The target is the bacterial copper chaperone PCu(A)C, and the binder is a 63-residue minibinder with two helices joined by a loop. All structures and outcomes here come from computed predictions, not from experiments.

Target sequence: MTPGRRRRTVGRGTVGLALVLLLGGCVYYPTVGDLGGVRLLPERGRVVRNGDGALFFVDITSTGKSKDVLVRAETPIAKRAQILSPSGEPLARLQIPGTSFVRLHPGGERVVLLDLTRELKAGEVVIVTLFFEKSGAIGVVSAVE

Starting binder: LRELIKEFLKKYIQMEKAFKEWFDFIKDKNDDDGNGYDYEYYYQKYKQFKRDFLIEFLIILAA

Co-folded model of the target and the binder:
Amino acid sequence: MTPGRRRRTVGRGTVGLALVLLLGGCVYYPTVGDLGGVRLLPERGRVVRNGDGALFFVDITSTGKSKDVLVRAETPIAKRAQILSPSGEPLARLQIPGTSFVRLHPGGERVVLLDLTRELKAGEVVIVTLFFEKSGAIGVVSAVE
Amino acid sequence: LRELIKEFLKKYIQMEKAFKEWFDFIKDKNDDDGNGYDYEYYYQKYKQFKRDFLIEFLIILAA
Repeated sequence: MTPGRRRRTVGRGTVGLALVLLLGGCVYYPTVGDLGGVRLLPERGRVVRNGDGALFFVDITSTGKSKDVLVRAETPIAKRAQILSPSGEPLARLQIPGTSFVRLHPGGERVVLLDLTRELKAGEVVIVTLFFEKSGAIGVVSAVE
Repeated sequence: LRELIKEFLKKYIQMEKAFKEWFDFIKDKNDDDGNGYDYEYYYQKYKQFKRDFLIEFLIILAA
């Protein structure tokens, strides 16, 4: 005479699963994210004053399989930014190969910041945004040297 | 110890200024056409910075 007081176990698991699906409706499949194959991490951004303007340097690590392309930069501290080749000529596009490390530095590629909007002092921090064809906009927190 | 705290606070003040300058800048851009900038992404980065700053400050005080 174990009475009709059965535990309500039927459907509890089903109801719980359905609620999770209804509440969690933003599940990304990894294959969609992986189809892009690009993953960039810019680090150690710095801005060095240079005459009436400045130069921006950064280390860019790519851990994805696919390449990306740096196409422009923007920052509130300058009206214009231009990517430069090692020789100082304008670059429209800077390749970031898949599975690579690309360094923008004084002897290589770099970004010149033109028409500064305010005085820059050593020890200040500024943000320089890099625009990539695939990754979009990535802001880089950068120290003024 | 005092110098360490002064350097830490100077770093915090500069980071706060940089993020405020940035948010004002992208707000003007997004009002134009809203292209190229992910405001929510940068806002989450700012919140993460504030959290990390608090943790680092507490570590310094415990030392």

The site centers on a largely hydrophobic strand surface of the target, including V125, V126, I127, T129, F131 and V141. Beside it lie the target's P76 and the charged E74 and R118. The binder's first helix lies across the valines, I127 and P76, with its E21 and K29 forming salt bridges to R118 and E74. Binder Y37, in the loop, and Y42, in the second helix, add hydrogen bonds. Each mutant is compared with the incumbent, the best design so far, and every swap refers to the binder.

## Mutant 1

A18T+K29I+Y37R+Y42Q is a much poorer predicted binder than the start. It has no reliable pose, so only the old contacts can guide us. Binder K29 and Y37 both engage target E74, and isoleucine cannot form a salt bridge. Threonine also adds a polar branch where A18 meets target V125 and V126, while Y42 gives up its ring. No single swap can be blamed.

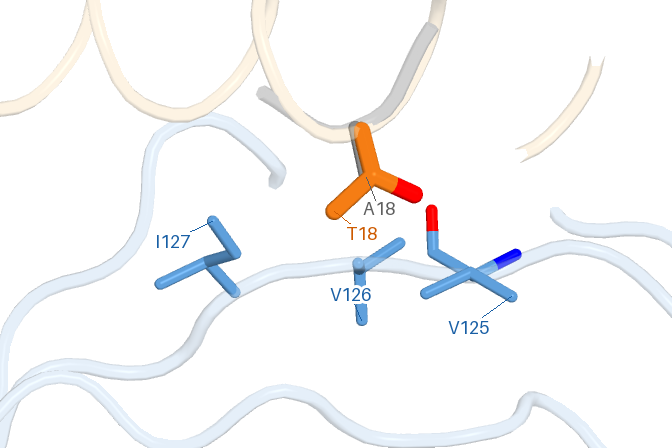
A18T beside target V125, V126 and I127 on the earlier pose, with the old side chain gray, the new one orange and target residues blue. Dashes in these pictures mark polar contacts in a single prediction; the text counts only contacts that most of the models share.

## Mutant 2

With F25I+Y42F, the design becomes a far poorer predicted binder, and its placement is uncertain. In the incumbent, F25 rests on target E74, T75 and P76, and Y42 hydrogen-bonds to the backbone of target A137. Isoleucine lacks the flat aromatic face and phenylalanine lacks the hydroxyl, so either loss could matter.

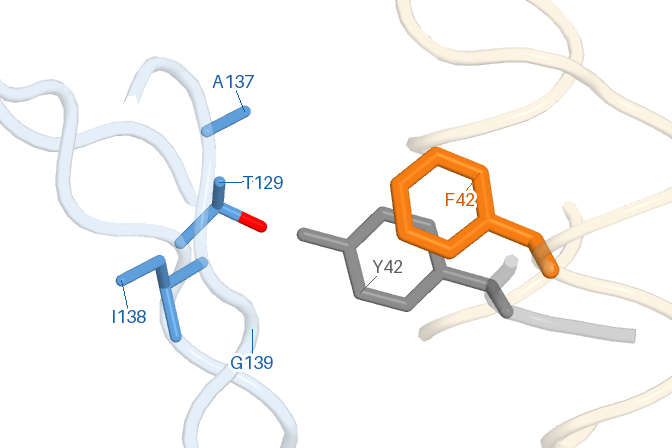
Y42F on the earlier pose, near target T129, A137, I138 and G139.

## Mutant 3

Q14S+E21P+K29N+G36N also gives a much poorer predicted binder, with no dependable pose. The swaps remove the charges behind both salt bridges and shorten the side chain lying against target E124 and V125. Proline may also distort the first helix. The original G36 has no lasting target contact.

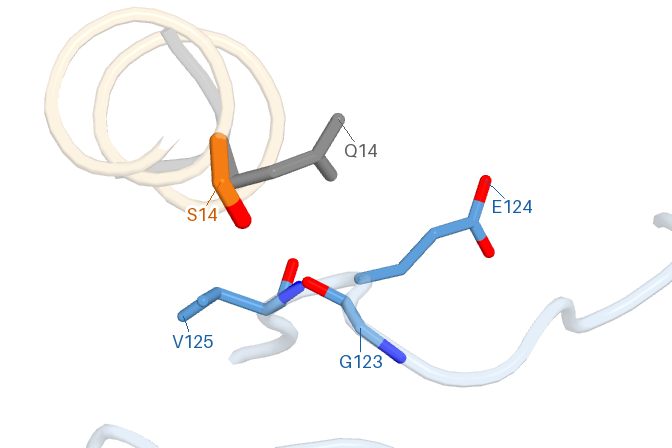
Q14S on the earlier pose, beside target G123, E124 and V125.

## Mutant 4

W22Q+D52E is a much better predicted binder and becomes the incumbent. Glutamine touches target P76 and I127, as tryptophan does, while E52 only grazes target Y28, where D52 has no steady contact. The binder repositions: its Y41 gains a hydrogen bond to the backbone of target G139, Y42 gains one to target T129, and Y37 packs against target E74. A slimmer residue 22 may let the binder settle more closely, although the two swaps are not tested separately.

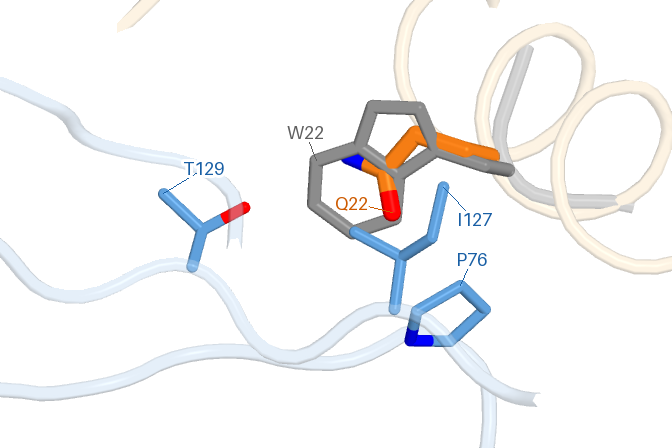
W22Q near target P76, I127 and T129, with the old binder overlaid on the new pose.

## Mutant 5

M15E+G34E yields a far poorer predicted binder. The pose moves, and binder position 15 keeps target V125 but loses V141. Position 34 stays off the target. Placing a charge beside valines could be costly, as could stiffening the loop by removing glycine.

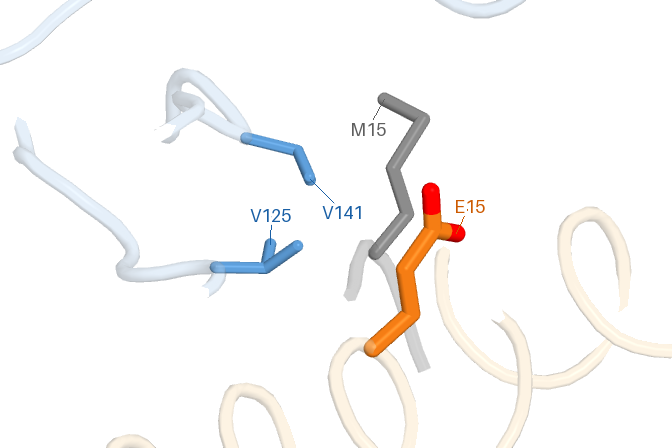
M15E beside target V125 and V141.

## Mutant 6

F8L+M15E+G34E+K45M is a better predicted binder and takes over as the incumbent, with all four swaps carried forward. In the adjusted pose, E15 reaches both target V125 and V141, so glutamate can fit here after all. M45 lies against target G139, which lysine only brushes, and positions 8 and 34 make no steady contact.

Comparison with mutant 5 shows that F8L and K45M together turn the result around. Methionine's flexible, uncharged chain plausibly suits the surface at the target's glycine, but an indirect contribution from L8 remains possible.

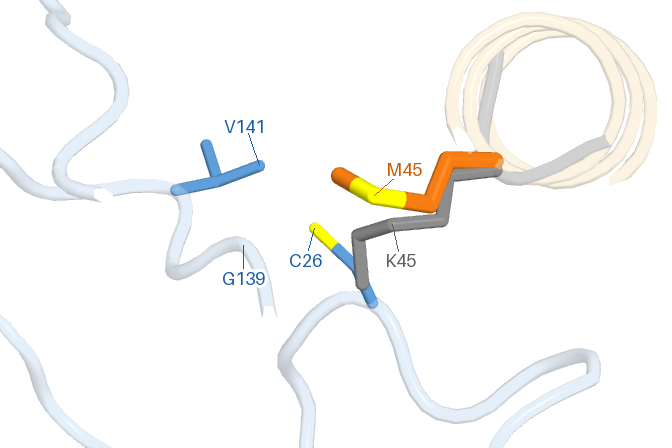
K45M near target C26, G139 and V141, with the old binder overlaid on the new pose.

## Mutant 7

Q14A+Y41M makes a poorer predicted binder. Alanine keeps target V125 but no longer reaches E124. Binder Y41 packs against target Y29 and I138 and hydrogen-bonds to the G139 backbone. In the shifted pose, methionine touches target A137 and I138 but loses both Y29 and that bond.

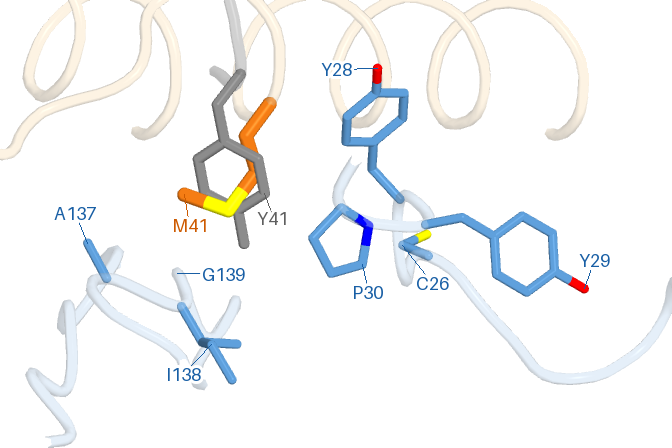
Y41M among target Y28, Y29, A137, I138 and G139.

## Mutant 8

A much poorer predicted binder results from E15L+Q22L+Y42Q+Q48V. L22 keeps target P76 and I127, but L15 loses V125, V48 loses Y28, and Q42 merely skims A137 and G139 instead of bonding to T129. As the pose changes, binder A18 gains target I127, while Y41 loses its hydrogen bond. The added hydrophobicity apparently cannot make up for these losses.

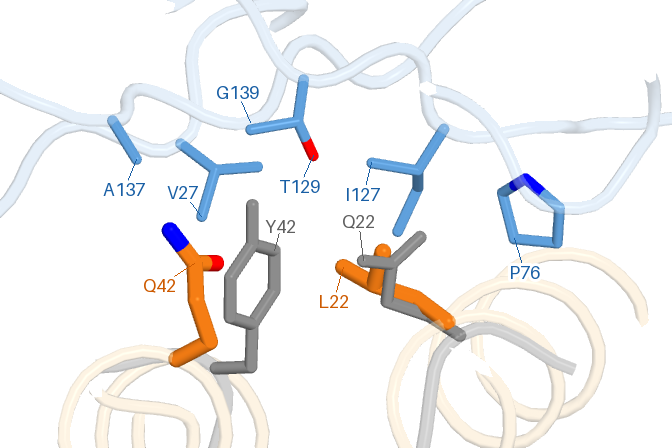
Q22L and Y42Q near target P76, I127, T129, A137 and G139.

## Mutant 9

L1F+L4A+Y37M+Y41A is a far poorer predicted binder. M37 still covers target T129 and F131 but loses the hydrogen bond to E74, and A41 has no lasting contact. The binder shifts, its Q22 leaving target P76 and its Y42 packing against T129. Positions 1 and 4 remain off the interface, which makes the two lost tyrosines the likelier cause.

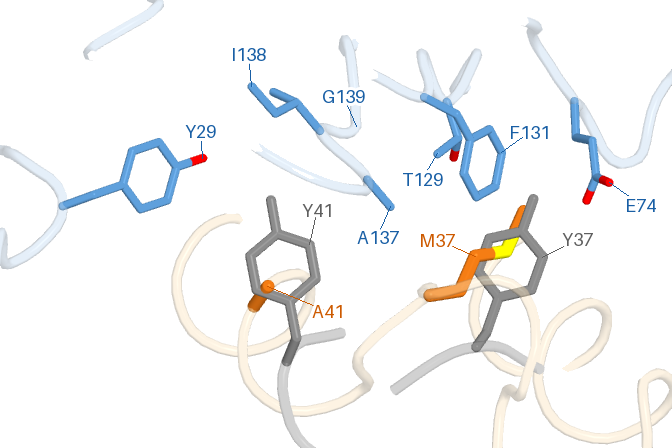
Y37M and Y41A near target Y29, E74, T129, F131, I138 and G139.

## Mutant 10

L4E+F19L leaves a much poorer predicted binder that cannot be placed with confidence. The incumbent's F19 spans target I127 and V141, and leucine may be too small to fill that space. L4 has no steady target contact, but a charge there could disturb the binder's own fold.

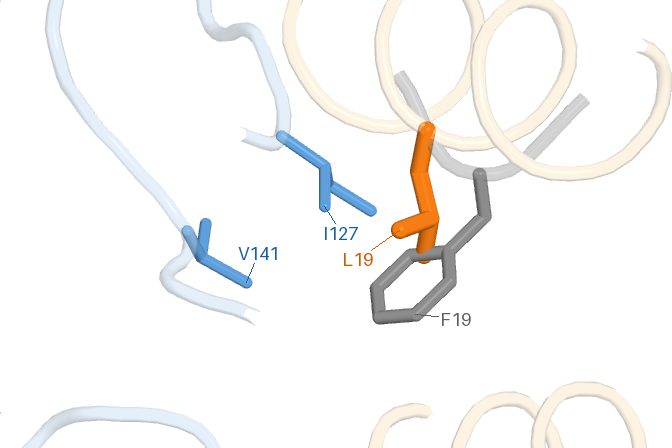
F19L on the earlier pose, beside target I127 and V141.

## Mutant 11

For Q14A+N35K+Y42S+A63Q, the outcome is a far poorer predicted binder. A14 again loses target E124, and serine, despite its hydroxyl, seems too short to replace Y42's hydrogen bond to target T129. In the altered pose, binder Q22 bonds to T129 instead, while Y37 loses its bond to target E74. Positions 35 and 63 stay clear of the target.

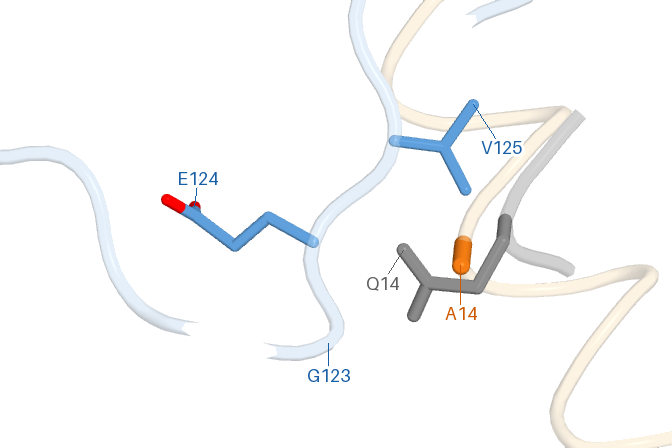
Q14A beside target G123, E124 and V125.

## Mutant 12

F23L+Y41M is a much poorer predicted binder. M41 now only grazes target A137, and the displaced binder also loses the contact between its M45 and target G139. Position 23 touches the target in neither design, so the contacts do not explain why this fares worse than mutant 7.

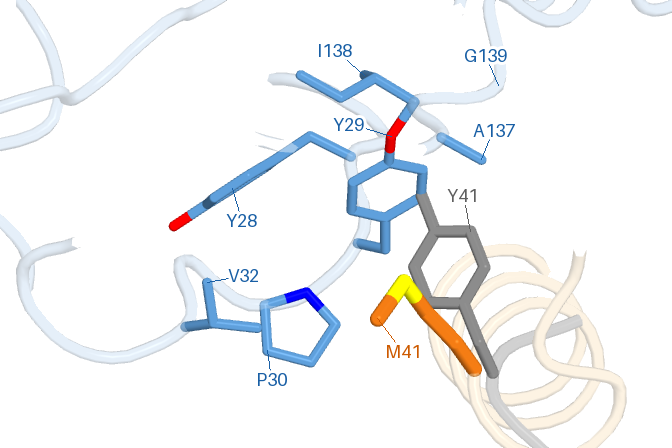
Y41M near target Y29, A137, I138 and G139.

## Mutant 13

E40S+Y41M produces a poorer predicted binder. Position 40 stays off the target, while M41 packs against target A137, I138 and G139, without tyrosine's hydrogen bond or its contact with target Y29. As the pose shifts, packing against target T129 passes from binder Y37 to Y42. Y41M has now lost with three different partners, suggesting that hydrophobic contact alone cannot replace this tyrosine.

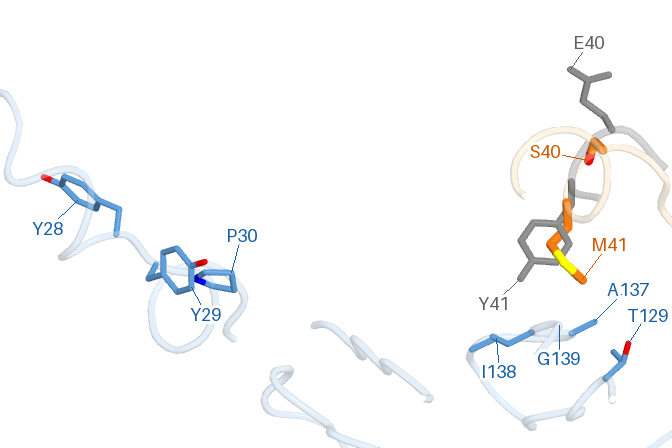
Y41M and E40S near target Y29, T129, A137, I138 and G139.

## Mutant 14

Q14A+E56K is about as good a predicted binder as the incumbent, which stays. A14 keeps only target V125, position 56 makes no steady contact, and the pose moves, breaking the salt bridge from binder K29 to target E74. That bridge and the contact with target E124 both seem dispensable here, which points toward the other swaps as the trouble in mutants 7 and 11.

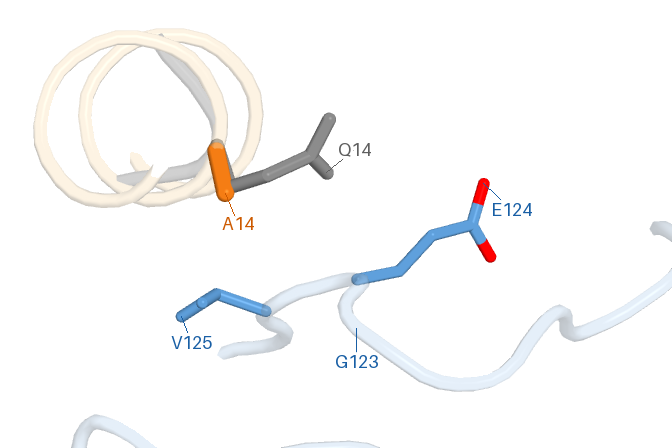
Q14A next to target G123, E124 and V125.

## Mutant 15

Q14E+F25M+K29R+E52F turns out a far poorer predicted binder, with no trustworthy pose. E14 would bring a negative charge near target E124, and M25 removes the ring from target T75 and P76. Arginine preserves the charge facing target E74, and the incumbent's E52 has no steady contact, so the first two swaps are the more natural suspects.

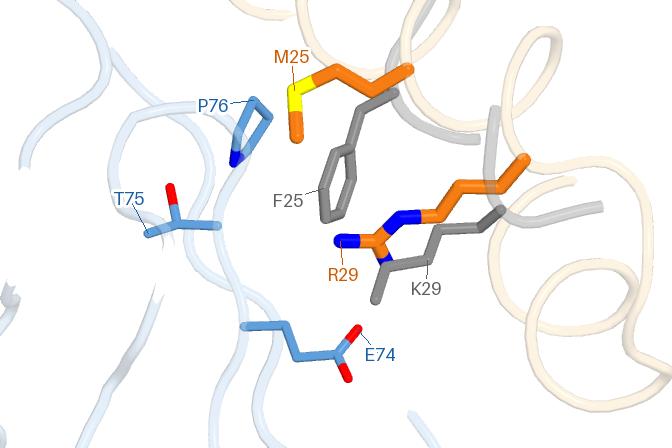
F25M and K29R on the earlier pose, near target E74, T75 and P76.

## Mutant 16

F19K+K29E+I59L+A63F is a much poorer predicted binder and also lacks a reliable pose. Lysine would put a charge against hydrophobic target I127 and V141, while E29 would face the like charge of target E74. Either could be disruptive. The original I59 and A63 make no lasting contact with the target.

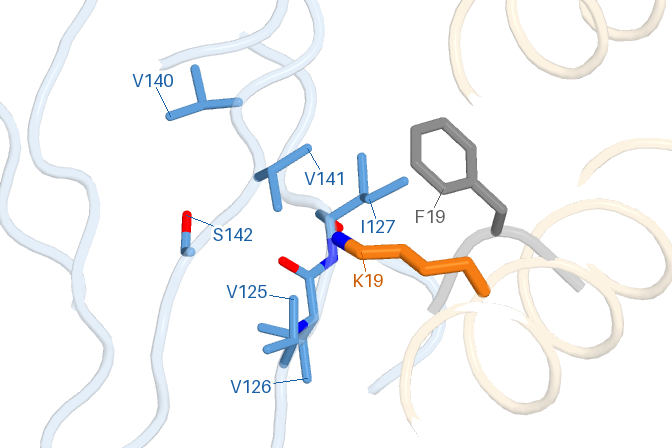
F19K on the earlier pose, near target V125, I127 and V141.

## The best design

Mutant 6 is the best overall, carrying F8L+M15E+W22Q+G34E+K45M+D52E. It is a much better predicted binder than the start, and its interface is modelled with confidence.

Final binder: LRELIKELLKKYIQEEKAFKEQFDFIKDKNDDDENGYDYEYYYQMYKQFKREFLIEFLIILAA

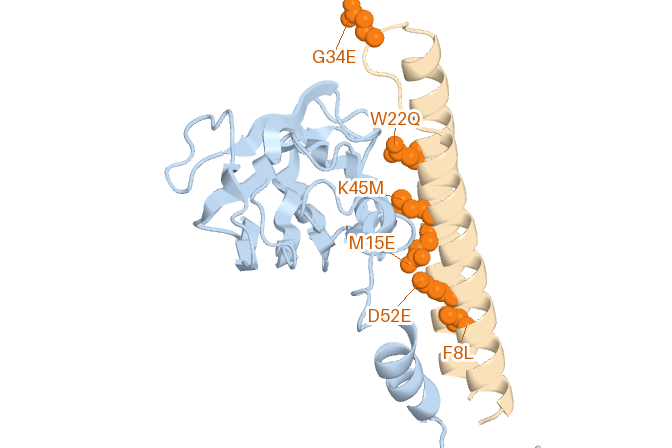
The final complex, with the target pale blue, the binder pale orange and side chains that differ from the start as orange spheres.

## What this target wants

Because every mutant combines swaps, these preferences are inferences. On the binder's first helix, the predictions favor phenylalanine at 19 against target I127 and V141, phenylalanine at 25 against T75 and P76, and a small A18 over V125 and V126. Glutamine is favored over bulky tryptophan at 22. The best design also keeps E21 opposite target R118 and K29 opposite E74, though the latter bridge can be lost at little predicted cost. Binder position 14 tolerates alanine, and glutamate at 15 depends on its context.

In the loop and second helix, the predictions favor tyrosines at 37, 41 and 42, which combine long aromatic side chains with hydrogen bonds to target E74, the G139 backbone and T129, respectively. Methionine at 45 appears to suit target G139, and Q48 reaches target Y28. The changes to avoid are replacing those tyrosines or the two phenylalanines, putting proline in the first helix, and setting negative charges against the target's glutamates.